Engineer: The target is the lincosamide nucleotidyltransferase-like C-terminal domain-containing protein from Bacillales; the sequence may be one domain of it.
Target sequence: MFIYDSTGKLKGYLDFLKGDGPERKTNDNVNFAFNNLVNAWLMGVNILKRGEYARALESLSYVQKYVLQLIRIRENNVERWLNATKNLEYDLSEEAYAEYVSITSKLDEEELYRTYSNALHVVEGLVLVLADYYQFDINLKFLKKLHLQLTNWS
Starting binder, an 88-residue minibinder: GRRRRRDDDDDDLEELFLDGEDNNEQFFRLYNDYQEYVSAVRDDDDDDDDDDEEFEEEEAFVEEAMRRRSKELFRIALRIFDLDDDDQ

Predicted structure:
């Protein structure tokens, strides 16, 4: 039988077996980082609503990592994609670095709520740009629903 | 086993929220450990990796497994929040 691939999965397995590893600027990685970001954000907001501010700050660190993975794809700076904070001050443009700064917080209830909200705004901007080049599983309508998770507090 | 709203869809969704939170936290910690491991290996020899072929094969296998797990957790989150709510 010749190598006809009717499902498309054989090609994926062949790329995996060659040991090249996937290129970082891919639909799979964009959706992986986005999905992790949303999961971490939702977890962190639920924790924050329960008044567990230290855990919400810890969860924010996961949100930050996944936002940075998307930022690095947009910046075309993916050498350190797995270790996204490494060399960050030199790898990002000033504007992108400011986006990351906007999603950092101290251990304080009001600052945490503001920062989780800022994370959604940064993600909305990322999705608007990246959606021209990648196929997201989710559209901007989904992000508006995430904002509703915060409105009962602000 | 009791009988009331706990057997309703609302009770199932609440249990799924709590289980999803624990499963997500476990996944994020596991992924952090993986990232630290890869960072330690790469920093040791920034330009001559004798074991590149074996390490790259293991790295690709682990990353593919993590992508599958992340998708599972994300699908649970979508169901919990009804975020695909017939928005047509």
All structures and binding effects discussed here are computed by a structure prediction model; none has been measured in a laboratory. The first mutant carries three replacements: arginine 29 to tyrosine on helix 1, with phenylalanine 61 to leucine and leucine 73 to valine on helix 2. How does it compare with the parent, the starting binder?

Analyst: It is a far poorer predicted binder, so the parent stays. In the parent, Arg29 lightly touches the target's Glu58 and Tyr62, Leu73 brushes target Asn39, and Phe61 has no lasting contact. The mutant's placement is too uncertain to read new contacts. Losing a positive charge near Glu58 may contribute, but the three replacements can't be separated.

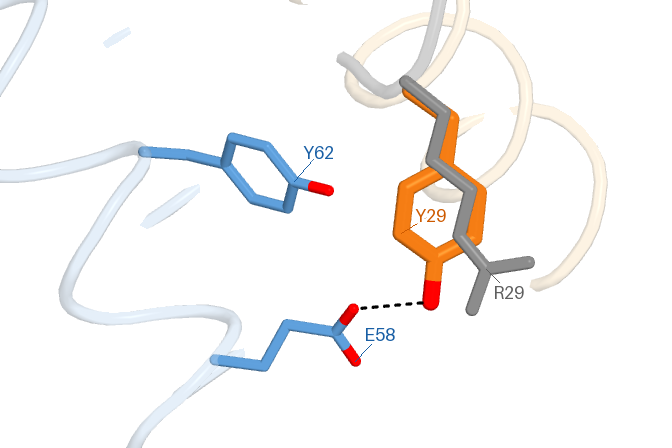
Arginine 29 to tyrosine, with the old side chain gray, the new one orange, and the target's Glu58 and Tyr62 blue. The close-ups each come from a single predicted structure, whose polar contacts are dashed; some don't hold up in repeat predictions, and the text doesn't count them.

Engineer: Next, a single replacement on helix 2: arginine 67 to serine. What changes?

Analyst: Predicted affinity stays about level, and the parent is kept. Arg67 lies against the target's Asp28 and Phe32; the much smaller Ser67 only grazes Phe32. The contacts don't explain why so much lost packing costs nothing in the prediction.

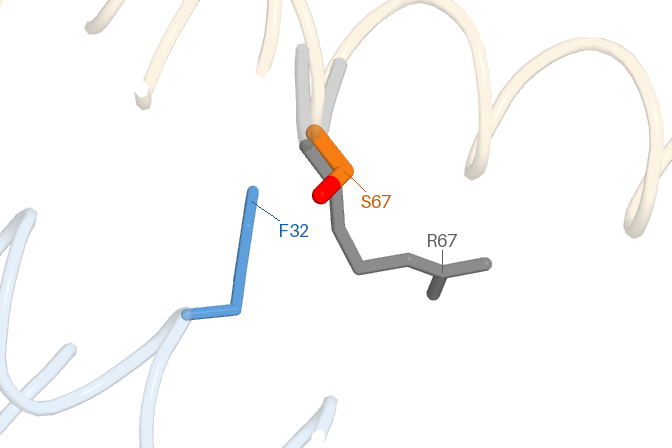
Arginine 67 to serine, with the old binder laid onto the new pose and the target's Phe32 shown.

Engineer: What about glutamate 21 to leucine on helix 1, together with glutamate 59 to glutamine on helix 2?

Analyst: This pair is computed to be highly unfavorable, and neither replacement is kept. Glu21 packs against target Met43 and forms salt bridges with target Arg50 and Arg55, while Glu59 makes slight contact with target Arg24 and Leu82. The mutant has no trustworthy pose. Leucine has no charge to offer the two arginines, which probably hurts, though the share due to position 59 is unknown.

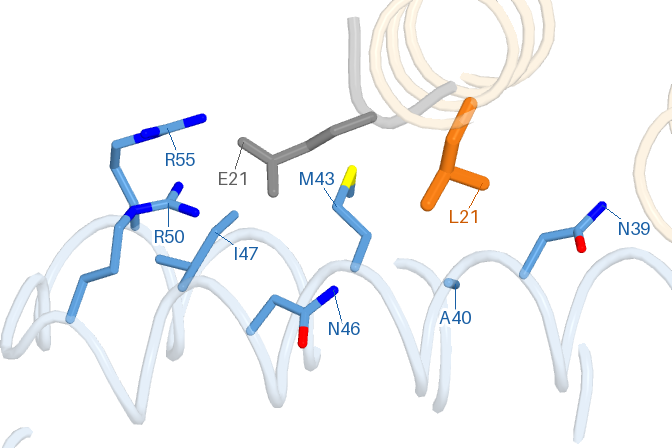
Glutamate 21 to leucine, with the variant laid onto the earlier design's pose near the target's Met43, Ile47, Arg50 and Arg55.

Engineer: Another mutant combines tyrosine 31 to histidine on helix 1 with glutamate 59 to glutamine and phenylalanine 81 to methionine on helix 2. Does it gain or lose?

Analyst: It loses: predicted affinity falls, and the parent remains unchanged. Tyr31 packs on the target's Phe32 and Tyr66 and hydrogen-bonds to its Gln69. Phe81 rests on target Leu42 and Gln149, and Glu59 makes only light contact. The new interface can't be read with confidence. Two large aromatic side chains are given up, a plausible cost, but no single replacement can be blamed.

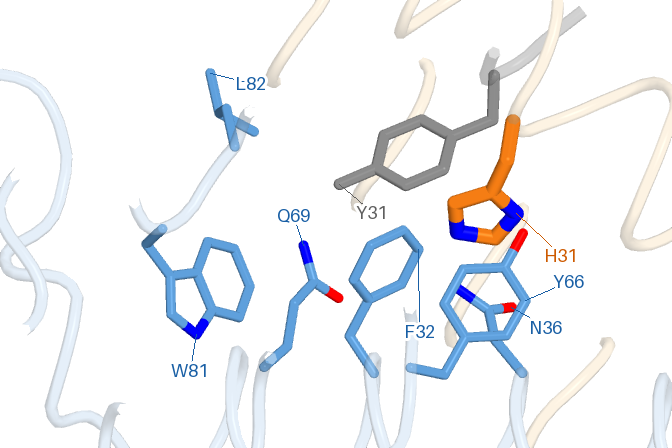
Tyrosine 31 to histidine, with the variant laid onto the earlier design's pose near the target's Phe32, Tyr66 and Gln69.

Engineer: Consider leucine 73 to isoleucine alone, on helix 2.

Analyst: The predicted effect is negative, so leucine stays. Leu73 has just a light touch on target Asn39, and the mutant's own contacts are unclear. Both side chains are greasy and equal in size, so the contacts offer no good explanation.

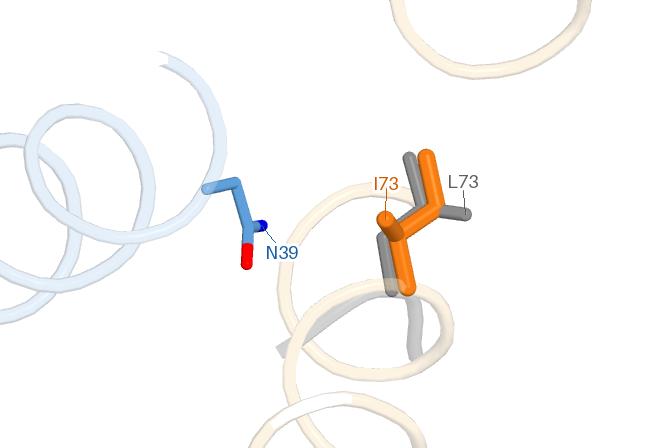
Leucine 73 to isoleucine, with the target's Asn39 shown.

Engineer: And asparagine 24 to glutamine on helix 1, which keeps the amide but lengthens the side chain?

Analyst: The mutant is a poorer predicted binder, and the parent is retained. Asn24 both packs on target Asn39 and hydrogen-bonds to it; Gln24 keeps the packing but not the hydrogen bond. Elsewhere, the binder's Arg67 gains a hydrogen bond to target Asn29. The longer side chain probably suits this spot less well, despite the same polar group.

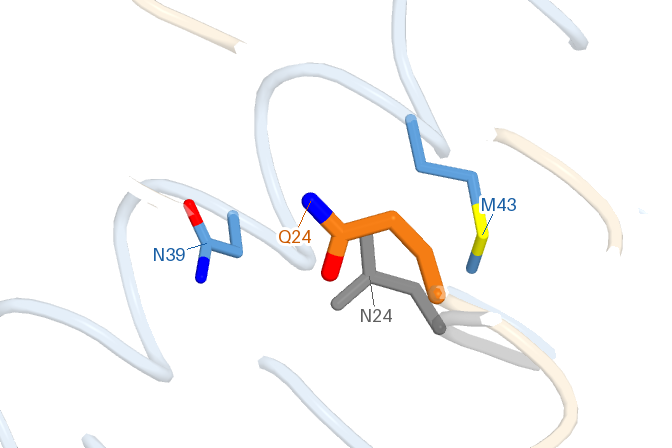
Asparagine 24 to glutamine, with the target's Asn39 and Met43 shown.

Engineer: Now the loop after helix 2: leucine 83 to glutamate.

Analyst: There is essentially no predicted change, and the replacement isn't carried forward. Leu83 packs on target Lys145, whereas Glu83 finds no steady partner. An acid near a lysine might be expected to help, but no salt bridge appears, and the contacts don't show why the lost packing goes unpunished.

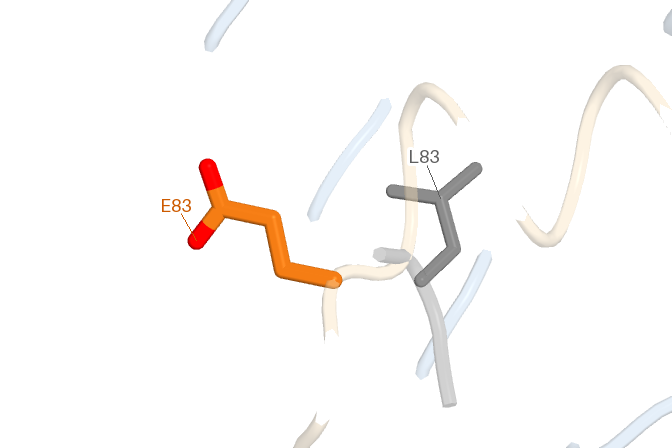
Leucine 83 to glutamate, with the old binder laid onto the new pose and no target residue close enough to be drawn.

Engineer: Glycine 20 to histidine puts a side chain on helix 1 where there was none. What is the result?

Analyst: It is computed to be favorable, and His20 joins the parent. Gly20 has no steady contact with the target; His20 lightly touches target Asn39. Nearby, Glu21 adds packing on target Ile47, and on helix 2 Phe74 adds packing on target Phe142. A polar ring beside a polar asparagine is a reasonable match, though its direct contact is slight.

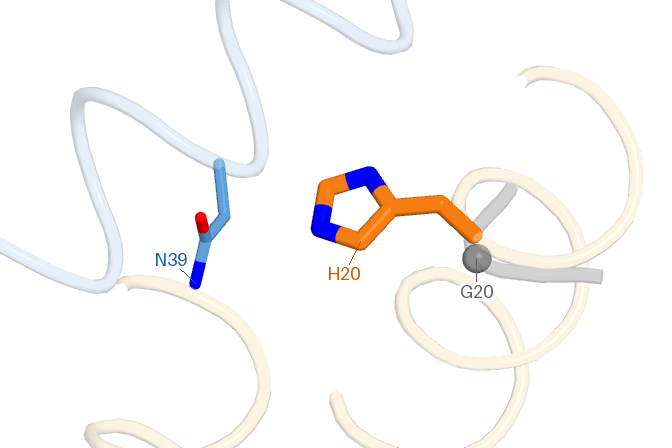
Glycine 20 to histidine, with the target's Asn39 shown.

Engineer: With histidine 20 in place, what does aspartate 48 to glycine do in the loop between the helices?

Analyst: Predicted affinity is about the same, and Asp48 stays. Neither residue has a steady contact with the target. That fits a position outside the interface, where losing a charge matters little.

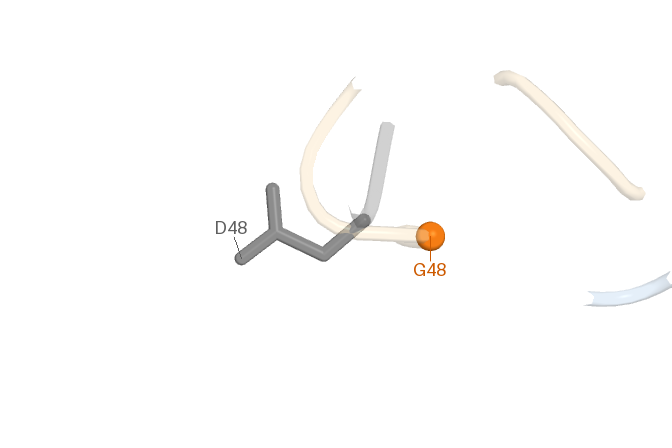
Aspartate 48 to glycine, with the old binder laid onto the new pose and no target residue close enough to be drawn.

Engineer: The next mutant has phenylalanine 28 to proline on helix 1 and alanine 77 to glutamine on helix 2.

Analyst: Predicted affinity drops sharply; both replacements are left out. Phe28 packs against six target residues: Asn36, Asn39, Ala40, Met43, Tyr62 and Tyr66. Ala77 only skims target Asn39 and Leu42. No reliable pose emerges for the mutant. Proline lacks the large aromatic ring that fills this area, a likely source of the loss, but the glutamine was never tested apart from it.

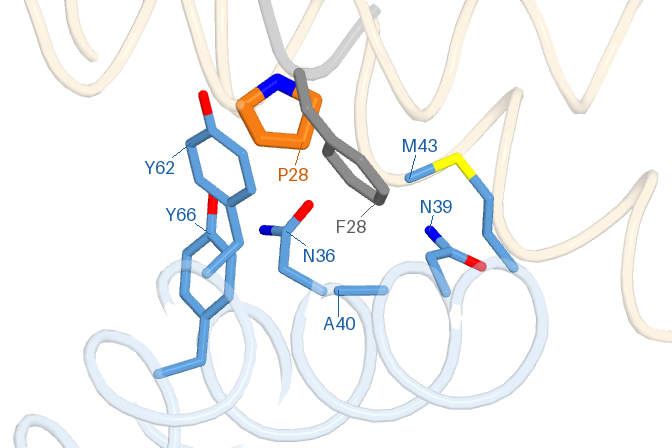
Phenylalanine 28 to proline, with the target's Asn36, Asn39, Ala40, Met43, Tyr62 and Tyr66 shown.

Engineer: What about alanine 60 to valine, near the start of helix 2?

Analyst: The mutant is a better predicted binder, and Val60 is carried forward. Ala60 has no steady target contact, while Val60 packs on target Phe16. The likely reason is size: valine offers more greasy surface to an aromatic neighbor.

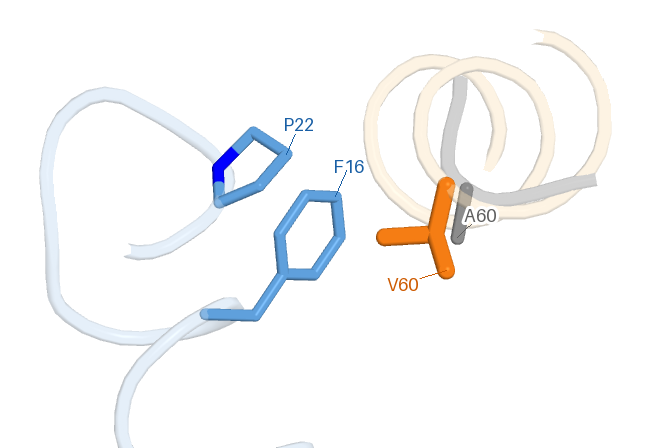
Alanine 60 to valine, with the target's Phe16 and Pro22 shown.

Engineer: The parent now has histidine 20 and valine 60. How does it take phenylalanine 27 to aspartate on helix 1?

Analyst: Badly: the replacement is computed to be strongly unfavorable, and Phe27 is kept. Phe27 packs on target Phe32, but Asp27 has no lasting contact. Arg67 gains a hydrogen bond to target Asn29, while Glu59 loses its packing on target Pro22. A small, charged side chain is probably a poor partner for the greasy Phe32.

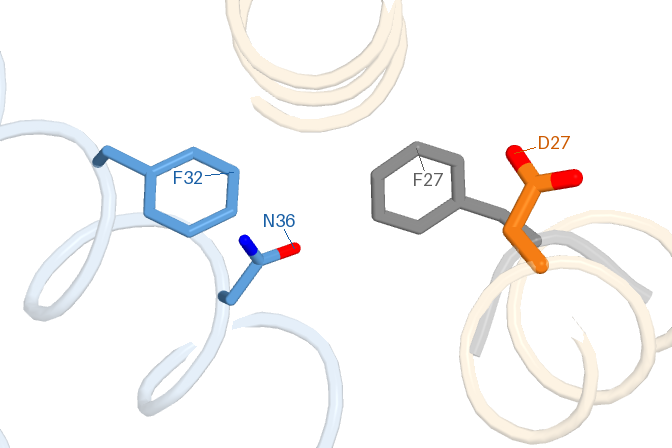
Phenylalanine 27 to aspartate, with the target's Phe32 and Asn36 shown.

Engineer: Position 21 comes up again: glutamate 21 to methionine, now with lysine 71 to glutamate on helix 2.

Analyst: The predicted effect is negative, and neither replacement enters the parent. Met21 still packs on target Ile47 and adds Asn46, but it loses Met43 and both salt bridges, to Arg50 and Arg55. Glu71 keeps a faint touch on target Asn35 and loses the one Lys71 has on target Asp137. Phe17 gains packing on Asn46, while Glu56 loses Phe16 and Met66 loses Phe32. The missing negative charge at 21 may well matter, but the pair isn't separated.

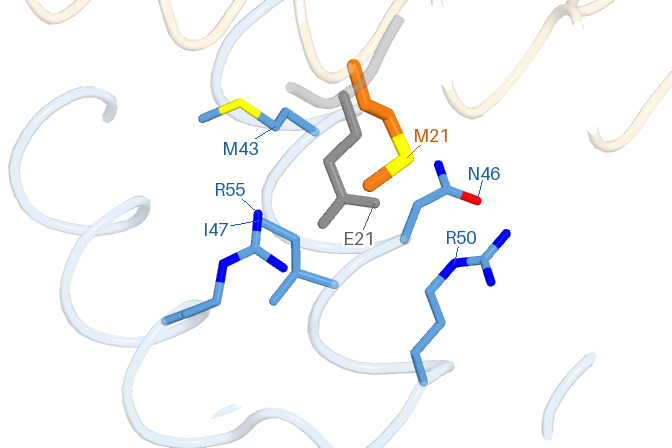
Glutamate 21 to methionine, with the target's Met43, Asn46, Ile47, Arg50 and Arg55 shown.

Engineer: Three replacements arrive together: glutamate 25 to leucine and glutamine 35 to glutamate on helix 1, and aspartate 85 to tyrosine in the final loop.

Analyst: Predicted affinity rises, and all three are adopted. Glu25 has a salt bridge with target Arg55 but sits near the like-charged Glu58; Leu25 packs on target Met43 instead. Gln35 packs on target Lys65 and Leu82 and hydrogen-bonds to Lys65 and to the backbone of Leu82. Glu35 keeps the packing, trades those hydrogen bonds for a salt bridge with Lys65, and adds a hydrogen bond to target Gln69. Tyr85 packs on target Ile138, where Asp85 only brushes Lys145. Tyr31 also gains packing on Lys65. Pairing an acid with that lysine is a sensible partial explanation, but the gain belongs to the trio.

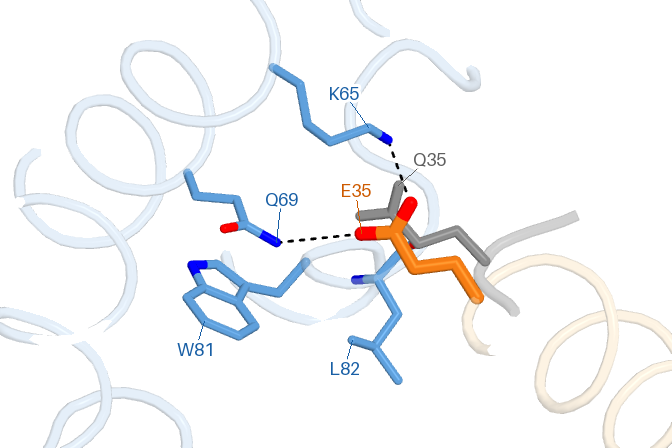
Glutamine 35 to glutamate, with the target's Lys65, Gln69, Trp81 and Leu82 shown.

Engineer: In this new parent, what happens with leucine 73 to isoleucine on its own?

Analyst: The predicted effect is close to neutral, so Leu73 stays for now. Ile73 packs more firmly on target Asn39. Asn24 gains packing on Met43 and a hydrogen bond to the backbone of Asn39, but Phe81 loses packing on Asn46. These gains and losses may roughly cancel. The same replacement is unfavorable in the starting binder, so its predicted effect depends on the surrounding design.

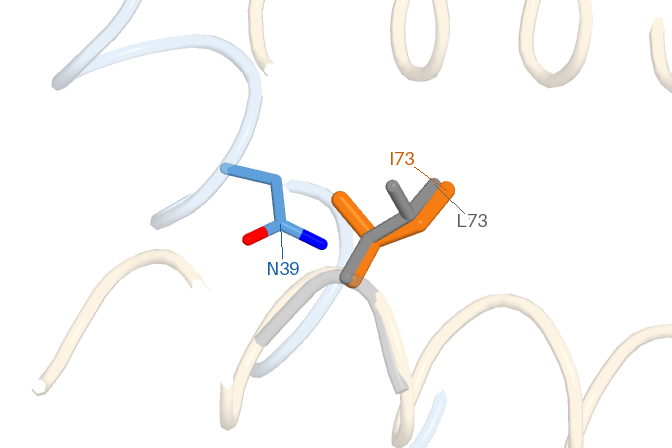
Leucine 73 to isoleucine in the later parent, with the target's Asn39 shown.

Engineer: And that same isoleucine 73 combined with glutamate 59 to glutamine?

Analyst: The pair makes a better predicted binder than the parent, and both are accepted. Glu59 gives up a salt bridge with target Arg24, and Gln59 packs on target Pro22. Ile73 again packs on Asn39. The whole pose shifts: Phe17 gains Leu42 and Asn46, and His20 gains a hydrogen bond to Asn39, while Glu35 loses its hydrogen bond to Gln69 and Phe81 its packing on Asn46. Since isoleucine alone is neutral in this parent, the gain seems to need Gln59, either by itself or in combination.

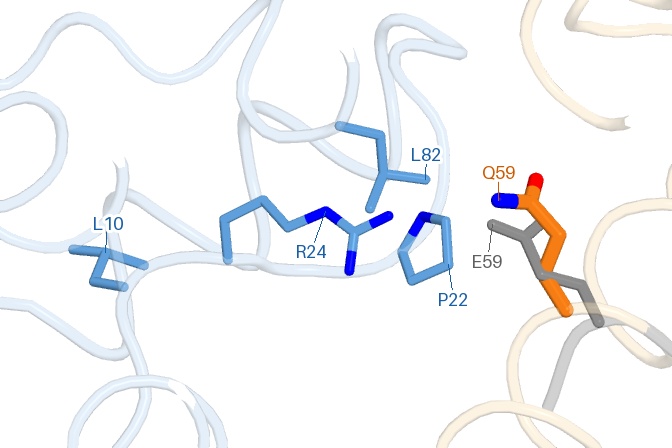
Glutamate 59 to glutamine, with the target's Leu10, Pro22, Arg24 and Leu82 shown.

Engineer: Which design is best overall?

Analyst: This last mutant, computed to be far better than the starting binder. It carries His20, Leu25, Glu35, Gln59, Val60, Ile73 and Tyr85.
Final binder sequence: GRRRRRDDDDDDLEELFLDHEDNNLQFFRLYNDYEEYVSAVRDDDDDDDDDDEEFEEEQVFVEEAMRRRSKEIFRIALRIFDLDYDDQ

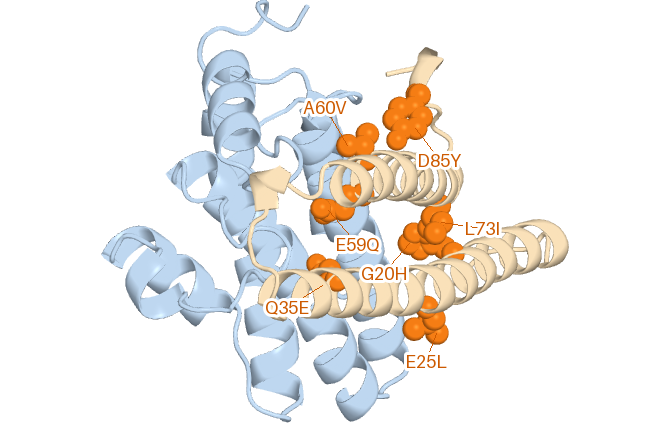
The whole final complex, with the target pale blue, the binder pale orange, and the side chains that differ from the start as orange spheres.

Engineer: What does this target want from a binder?

Analyst: The predictions favor a greasy, aromatic core on helix 1, edged with well-placed charges. Phe27 belongs against target Phe32, and aspartate there is to be avoided. Phe28 should stay large and aromatic against Ala40, Met43, Tyr62 and Tyr66; the case against proline is strong but shared with a second replacement.

Position 21 appears to want an acid facing Arg50 and Arg55, since both greasy substitutes score poorly, though each has a companion. Asn24 is preferred over the longer glutamine beside Asn39. Histidine at 20 is favored on its own evidence. Glutamate at 35, facing Lys65, is supported only as part of a trio with Leu25 and Tyr85.

On helix 2, valine at 60 is favored over alanine, offering greasy surface near Phe16 and Pro22. Position 73 takes leucine or isoleucine depending on context, and glutamine at 59 helps only in the later design alongside Ile73. Phe74, Leu78 and Phe81 pack around Phe142 in the final model, but the first two are never varied and Phe81 changes only within a group.

Positions 48, 67 and 83 look tolerant of the single replacements tried, so they are less promising places to seek large predicted gains. The main things to avoid are putting charge into the Phe32 contact and removing the acid that faces the arginine pair.